# Substitutions in a minibinder against archaeal Alba

The binder covers a mixed surface of Alba, an archaeal DNA/RNA-binding protein: strands bearing hydrophobic and charged side chains, a lysine-bearing loop and one face of a helix. All structures and binding outcomes here are computed, not measured.

Target sequence: MSEERRIIFIGKKPLHAYVRAVVMAMEEGERAIQLVARGATISRAVDVAEVCRRRNGHIAQGLPETVAIEHLECGSEELPTDEGKMRTVSVLKINLTGSGDVPQAEEE

Starting binder, 79 residues: MTKKEFFEEAEKRNLAIAIRYVKAGVDDKEHAGHDMGDAFELLHEETGMPDDWDAIIFNSNMVRIAEELLEKAKEILAQ

A model of the two together, with the target as the first chain:
């Protein structure tokens, strides 16, 4: 499509750190977000997406009125390692779209 | 470690990752950015530095940072 999505990489931080990153991006006007997770963090990415969609918890209340999961994409990708070899990893990409008003601007 | 020193170390580690990608012939800012994000999380664990708003902003810009560092890595390796 013609518009890029803001990418948020999901790692091993607590779930709320990534929810906060989504809130920040959408408060800045980035209503089209892509969560990207690899390997063991894939389940966390699903959790983040669902927290955002359900607006579950204090931090998620900073999101726009509606957050939709628009698309899920999975696959395998090759990454270079420190040892000069390529490694295959599982990847999940989750497209989130926010719509409606943002009720609160600031968490910190 | 000061907050300034923390981000400077993060940038050093990010450049090392960019060099690894260029040496492997992989010009991919999204994958490099993801690896840089993982390294950034590890640095938080190593140093105990808080995951504050500045850290969240830095991490959210990692694809752009990776793009810039991949170009810098190409210049370094071209000598």

Each candidate is made from the reference, the best design so far, and compared with it. Target residues are labelled as such; all others belong to the binder.

## A24->K + D51->G

A24 in helix 1 rests against target P80, and loop residue D51 forms a salt bridge with target K13. If this pair is tested, it is expected to come out behind the reference. The candidate cannot be placed reliably, so contacts do not explain the loss.

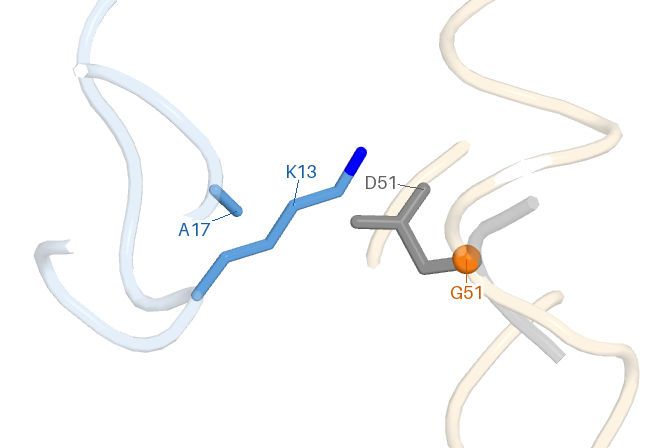
D51->G overlaid on the earlier pose, with the old side chain gray, the new residue orange, and target K13 and A17 blue. Dashes in these pictures mark polar contacts in a single prediction; some don't hold up in repeat predictions, and the text doesn't count them.

## S60->L

S60 in helix 3 only grazes target R6 and I7. In silico, S60->L should greatly raise affinity, and it enters the reference.

L60 lies against target I8 and A25, and its backbone hydrogen-bonds to target R6. N61 also gains a bond to that arginine. Leucine probably fills a hydrophobic space between strand and helix that serine leaves open.

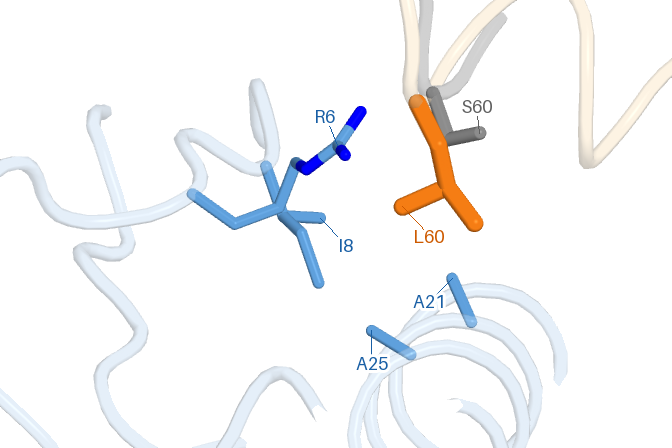
S60->L with target R6, I8, A21 and A25.

## H31->I + P50->D

H31 in helix 2 touches target L79 and hydrogen-bonds to target E77 and, through its backbone, target R38. Loop residue P50 has no lasting contact. With this pair, the predicted hold on the target tightens, and both substitutions are kept.

I31 retains the backbone bond and sits against target E77, while D50 finds no steady partner. H44 and N59 gain hydrogen bonds to the target, and D51 loses its salt bridge. Neither substitution can be credited alone.

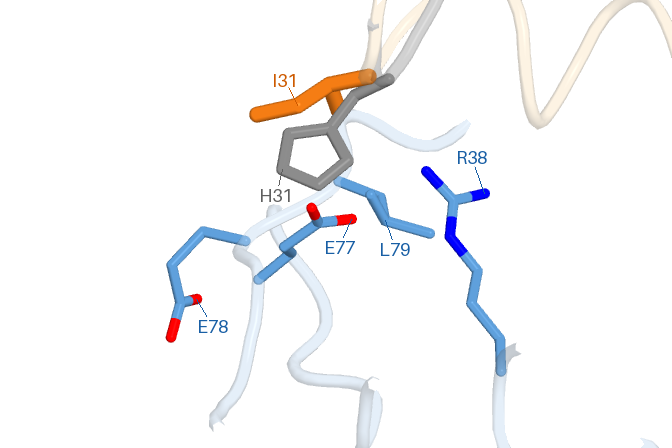
H31->I with target R38, E77, E78 and L79.

## R20->A + A55->T

R20 in helix 1 lies along target P80 and T81 and pairs with target D82. A55 in helix 3 brushes target K13. The variant probably binds far worse, as modelled, and is set aside. No reliable pose emerges. Losing the arginine's salt bridge is a plausible cause, though T55 may contribute.

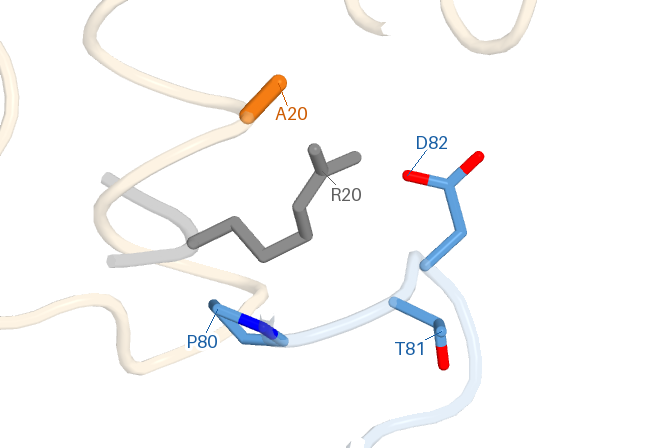
R20->A overlaid on the earlier pose, with target P80, T81 and D82.

## I31->K + D52->E

I31 contacts target R38 and E77, and D52 in helix 3 pairs with target K13. On this prediction, the substitutions would make binding much weaker, so the reference stands.

K31 only skims target E77 to L79, and E52 has no stable contact. The longer acid may misplace its charge, but its effect is not separated from the lysine's.

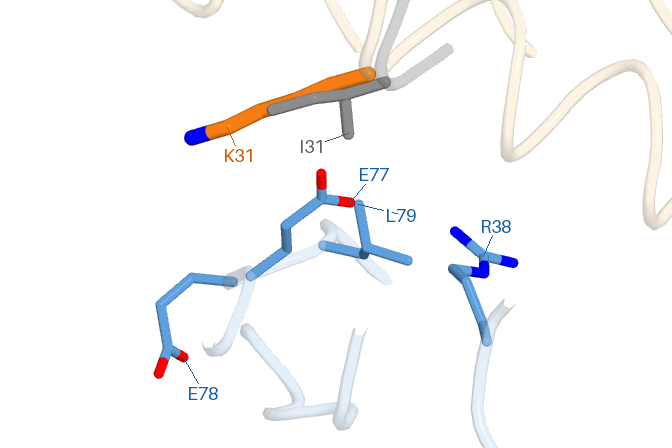
I31->K with target R38, E77, E78 and L79.

## E41->W + L60->Y

E41 in helix 2 hydrogen-bonds to target Y18 and the backbone of target K12. L60 nestles against target I8 and M24. The computed outcome is a large loss of binding, and neither substitution is kept.

W41 touches target K13 but loses those bonds. Y60 instead meets target R6 and hydrogen-bonds to target E28. Either the missing carboxylate or a hydroxyl at a hydrophobic site could be responsible.

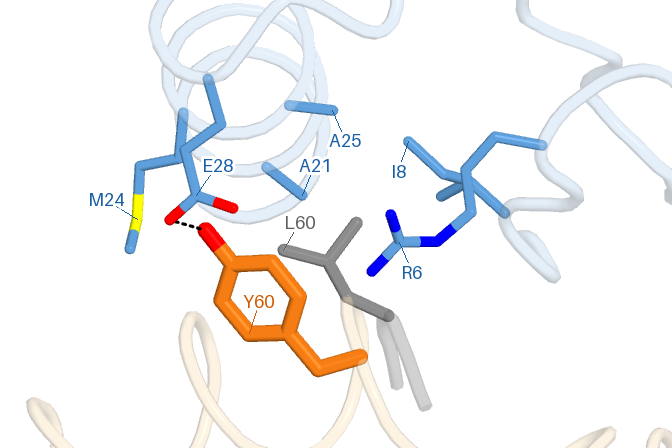
L60->Y with target R6, I8, M24 and E28.

## I31->D + L60->N

I31 rests on target E77, and L60 on target I8 and M24. If this pair is tested, it is predicted to finish far behind the reference.

D31 forms a salt bridge with target R38 but sits near the like charge of target E77. N60 makes only glancing contacts. Repulsion and lost hydrophobic packing are both plausible costs.

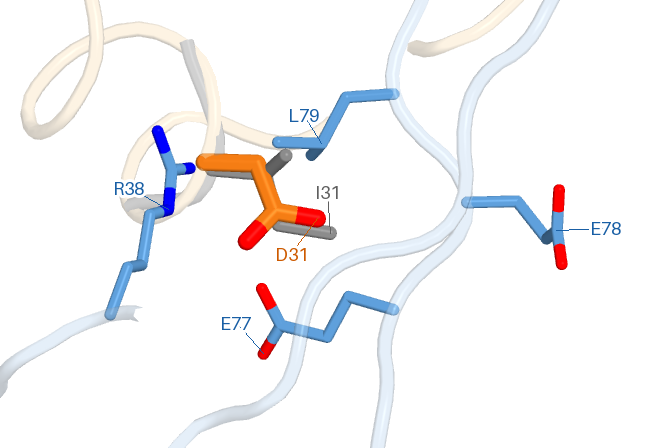
I31->D with target R38, E77, E78 and L79.

## L42->D + M62->A

L42 in helix 2 has no persistent contact, while M62 in helix 3 leans on target F9. In silico, the pair should raise affinity, and the candidate becomes the reference.

A62 still reaches target F9, and D42 has no steady partner in this model. An acid may suit the nearby target lysines, but the contacts leave the gain largely unexplained.

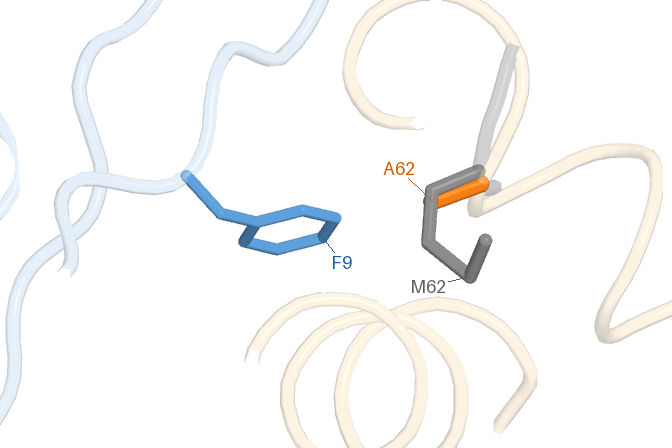
M62->A with target F9.

## I31->K + N59->Y

I31 touches target E77, while N59 in helix 3 lies against target F9 and hydrogen-bonds to its backbone. With this pair, the modelled hold loosens sharply, and the reference stays.

K31 remains in contact with target R38 and E77. Y59 leaves target F9 for target Y18, and I57 loses target M24. Giving up asparagine's bond to the strand may be the larger cost.

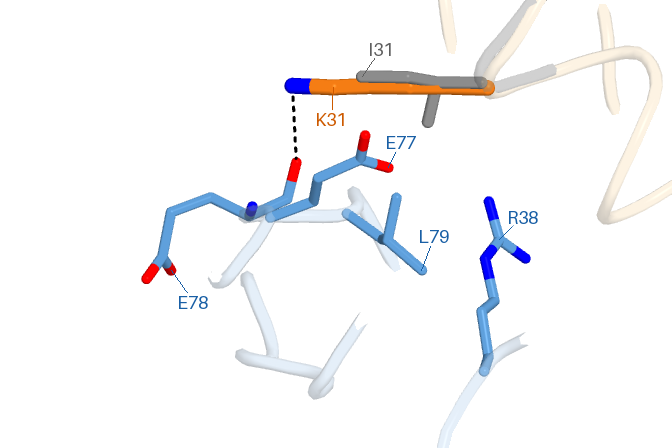
I31->K with target R38, E77, E78 and L79.

## I31->K + D35->S

I31 sits against target E77, and D35 in helix 2 forms a salt bridge with target R38. The variant is predicted to bind about equally and is not adopted.

K31 lies along target E77 and L79. S35 hydrogen-bonds to target R38, and D38 gains a salt bridge to it, perhaps compensating. Lysine is tolerated here, suggesting that the earlier I31->K losses owe much to the accompanying substitutions.

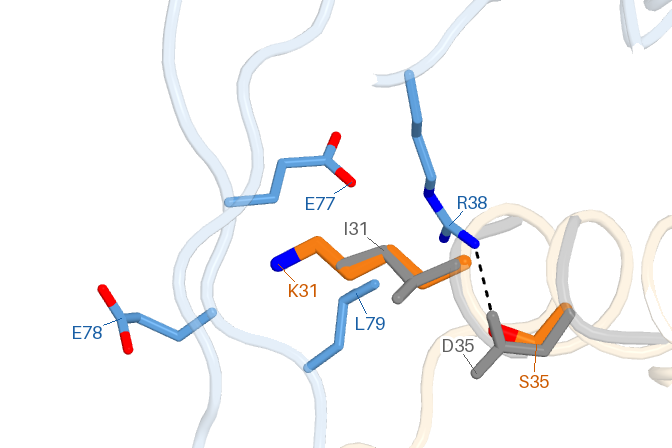
I31->K + D35->S with target R38, E77, E78 and L79.

## G37->V + H44->Q

In helix 2, G37 has no regular contact and H44 hydrogen-bonds to target K13. On this prediction, the pair would make binding stronger, and both join the reference.

V37 now meets target F9, while Q44 preserves the hydrogen bond. Valine may help by covering the ring and replacing a flexible glycine, although it is not tested alone.

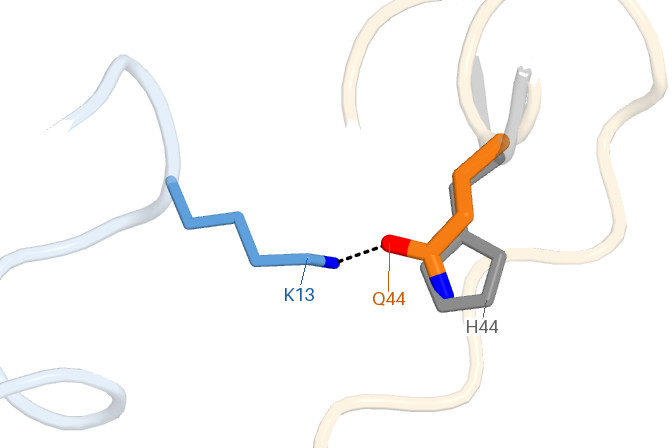
H44->Q with target K13.

## L60->F

L60 contacts target I8 and M24, with a backbone bond to target R6. The computed outcome is no real change in binding, so leucine stays.

F60 keeps these contacts and reaches target A21 and A25, while V63 loses target I7. The site apparently accepts a ring, which points to the hydroxyl or E41->W in the earlier tyrosine candidate's loss.

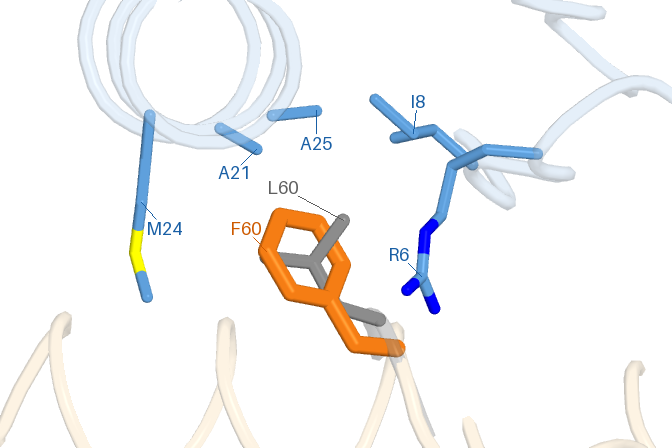
L60->F with target R6, I8, A21, M24 and A25.

## Y21->F + D35->E

Y21 in helix 1 rests on target P80, and D35 pairs with target R38. If tested, this candidate is expected to come out level with the reference, which stays. F21 and E35 preserve these interactions, so neither the hydroxyl nor the acid's length seems important.

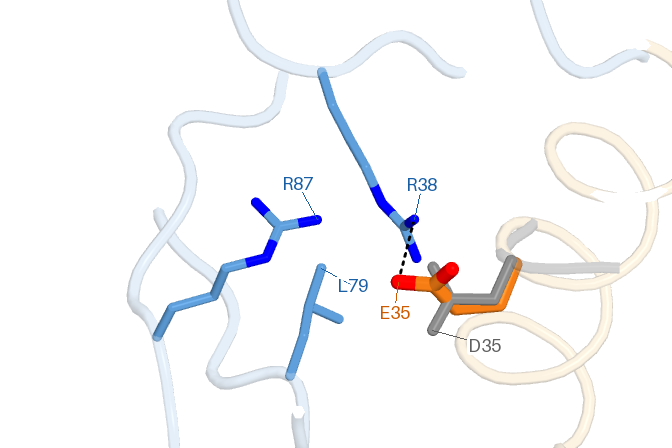
D35->E with target R38, L79 and R87.

## I31->L + W53->E

I31 touches target E77, and W53 in helix 3 covers target M24. In silico, the pair should not appreciably alter affinity, and it is not kept.

L31 adds target L79, E53 merely brushes target R20, and L60 loses target M24. The tryptophan may be dispensable, or the effects may cancel.

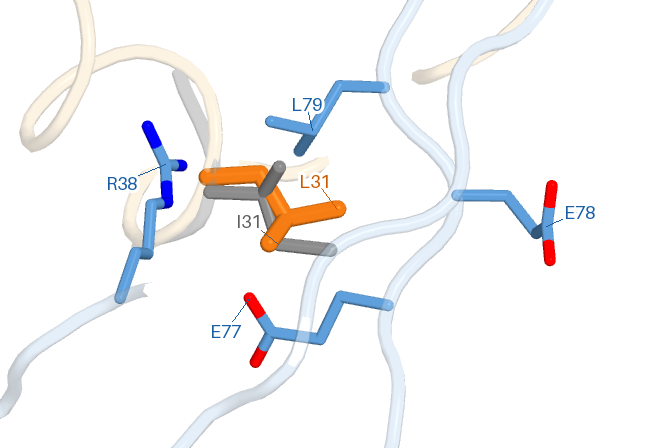
I31->L with target R38, E77, E78 and L79.

## H34->F

H34 in helix 2 lies across target F9, V36, A37 and R38, hydrogen-bonding to the last. With H34->F, the predicted hold is essentially unchanged, and histidine remains. F34 keeps the packing and adds target I10, possibly offsetting the lost bond.

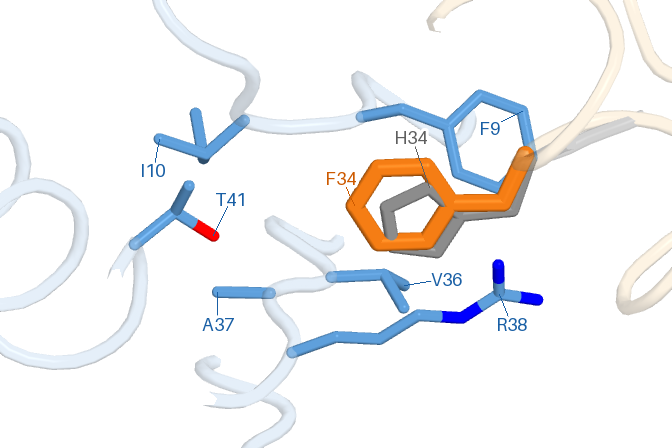
H34->F with target F9, I10, V36, A37 and R38.

## D38->N + W53->Q

D38 in helix 2 pairs with target R38, and W53 touches target M24. The variant probably binds about equally, as modelled, leaving the reference in place.

N38 only grazes target G11 and R38, and Q53 has no lasting contact. D35 may suffice to pair with the arginine, and tryptophan again looks dispensable.

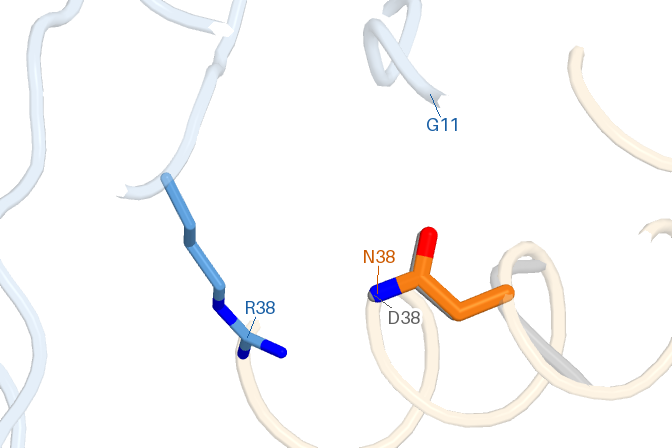
D38->N with target G11 and R38.

## S60->L + H31->I + P50->D + L42->D + M62->A + G37->V + H44->Q

The best design carries these substitutions. It is predicted to bind far better than the start, with a confidently modelled interface.

Final sequence: MTKKEFFEEAEKRNLAIAIRYVKAGVDDKEIAGHDMVDAFEDLQEETGMDDDWDAIIFNLNAVRIAEELLEKAKEILAQ

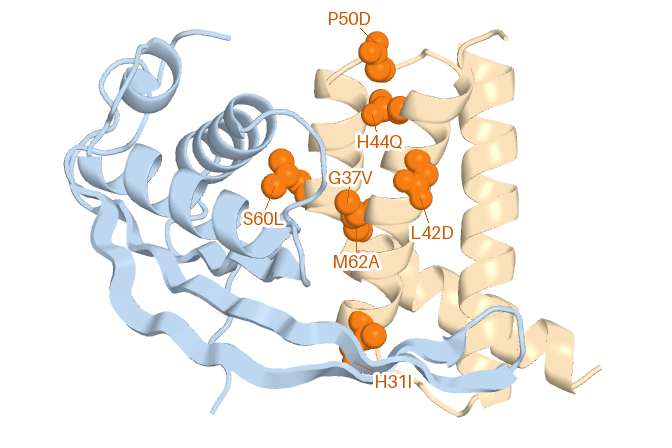
The final complex, with the target pale blue, the binder pale orange and side chains that differ from the start as orange spheres.

## What Alba wants from a binder

The predictions favor a hydrophobic centre. The clearest preference is leucine or phenylalanine at binder position 60, against target I8 and M24. Around target F9, they favor histidine or phenylalanine at 34 and, on evidence from paired substitutions, valine at 37 and alanine at 62.

The favored designs surround this centre with polar partners: R20 for target D82, E41 for target K12 and Y18, D52 for target K13, and N59 for the backbone of target F9. In the final model, D42 and E45 also pair with target K12, and D35 and D38 with target R38. Binder positions 21, 31, 35, 38 and 53 tolerate some variation.

The predictions disfavor small polar residues at 60. They also caution against an acid at 31, beside target E77, and against replacing R20, E41, D52 or N59, although each of those warnings rests on a paired substitution.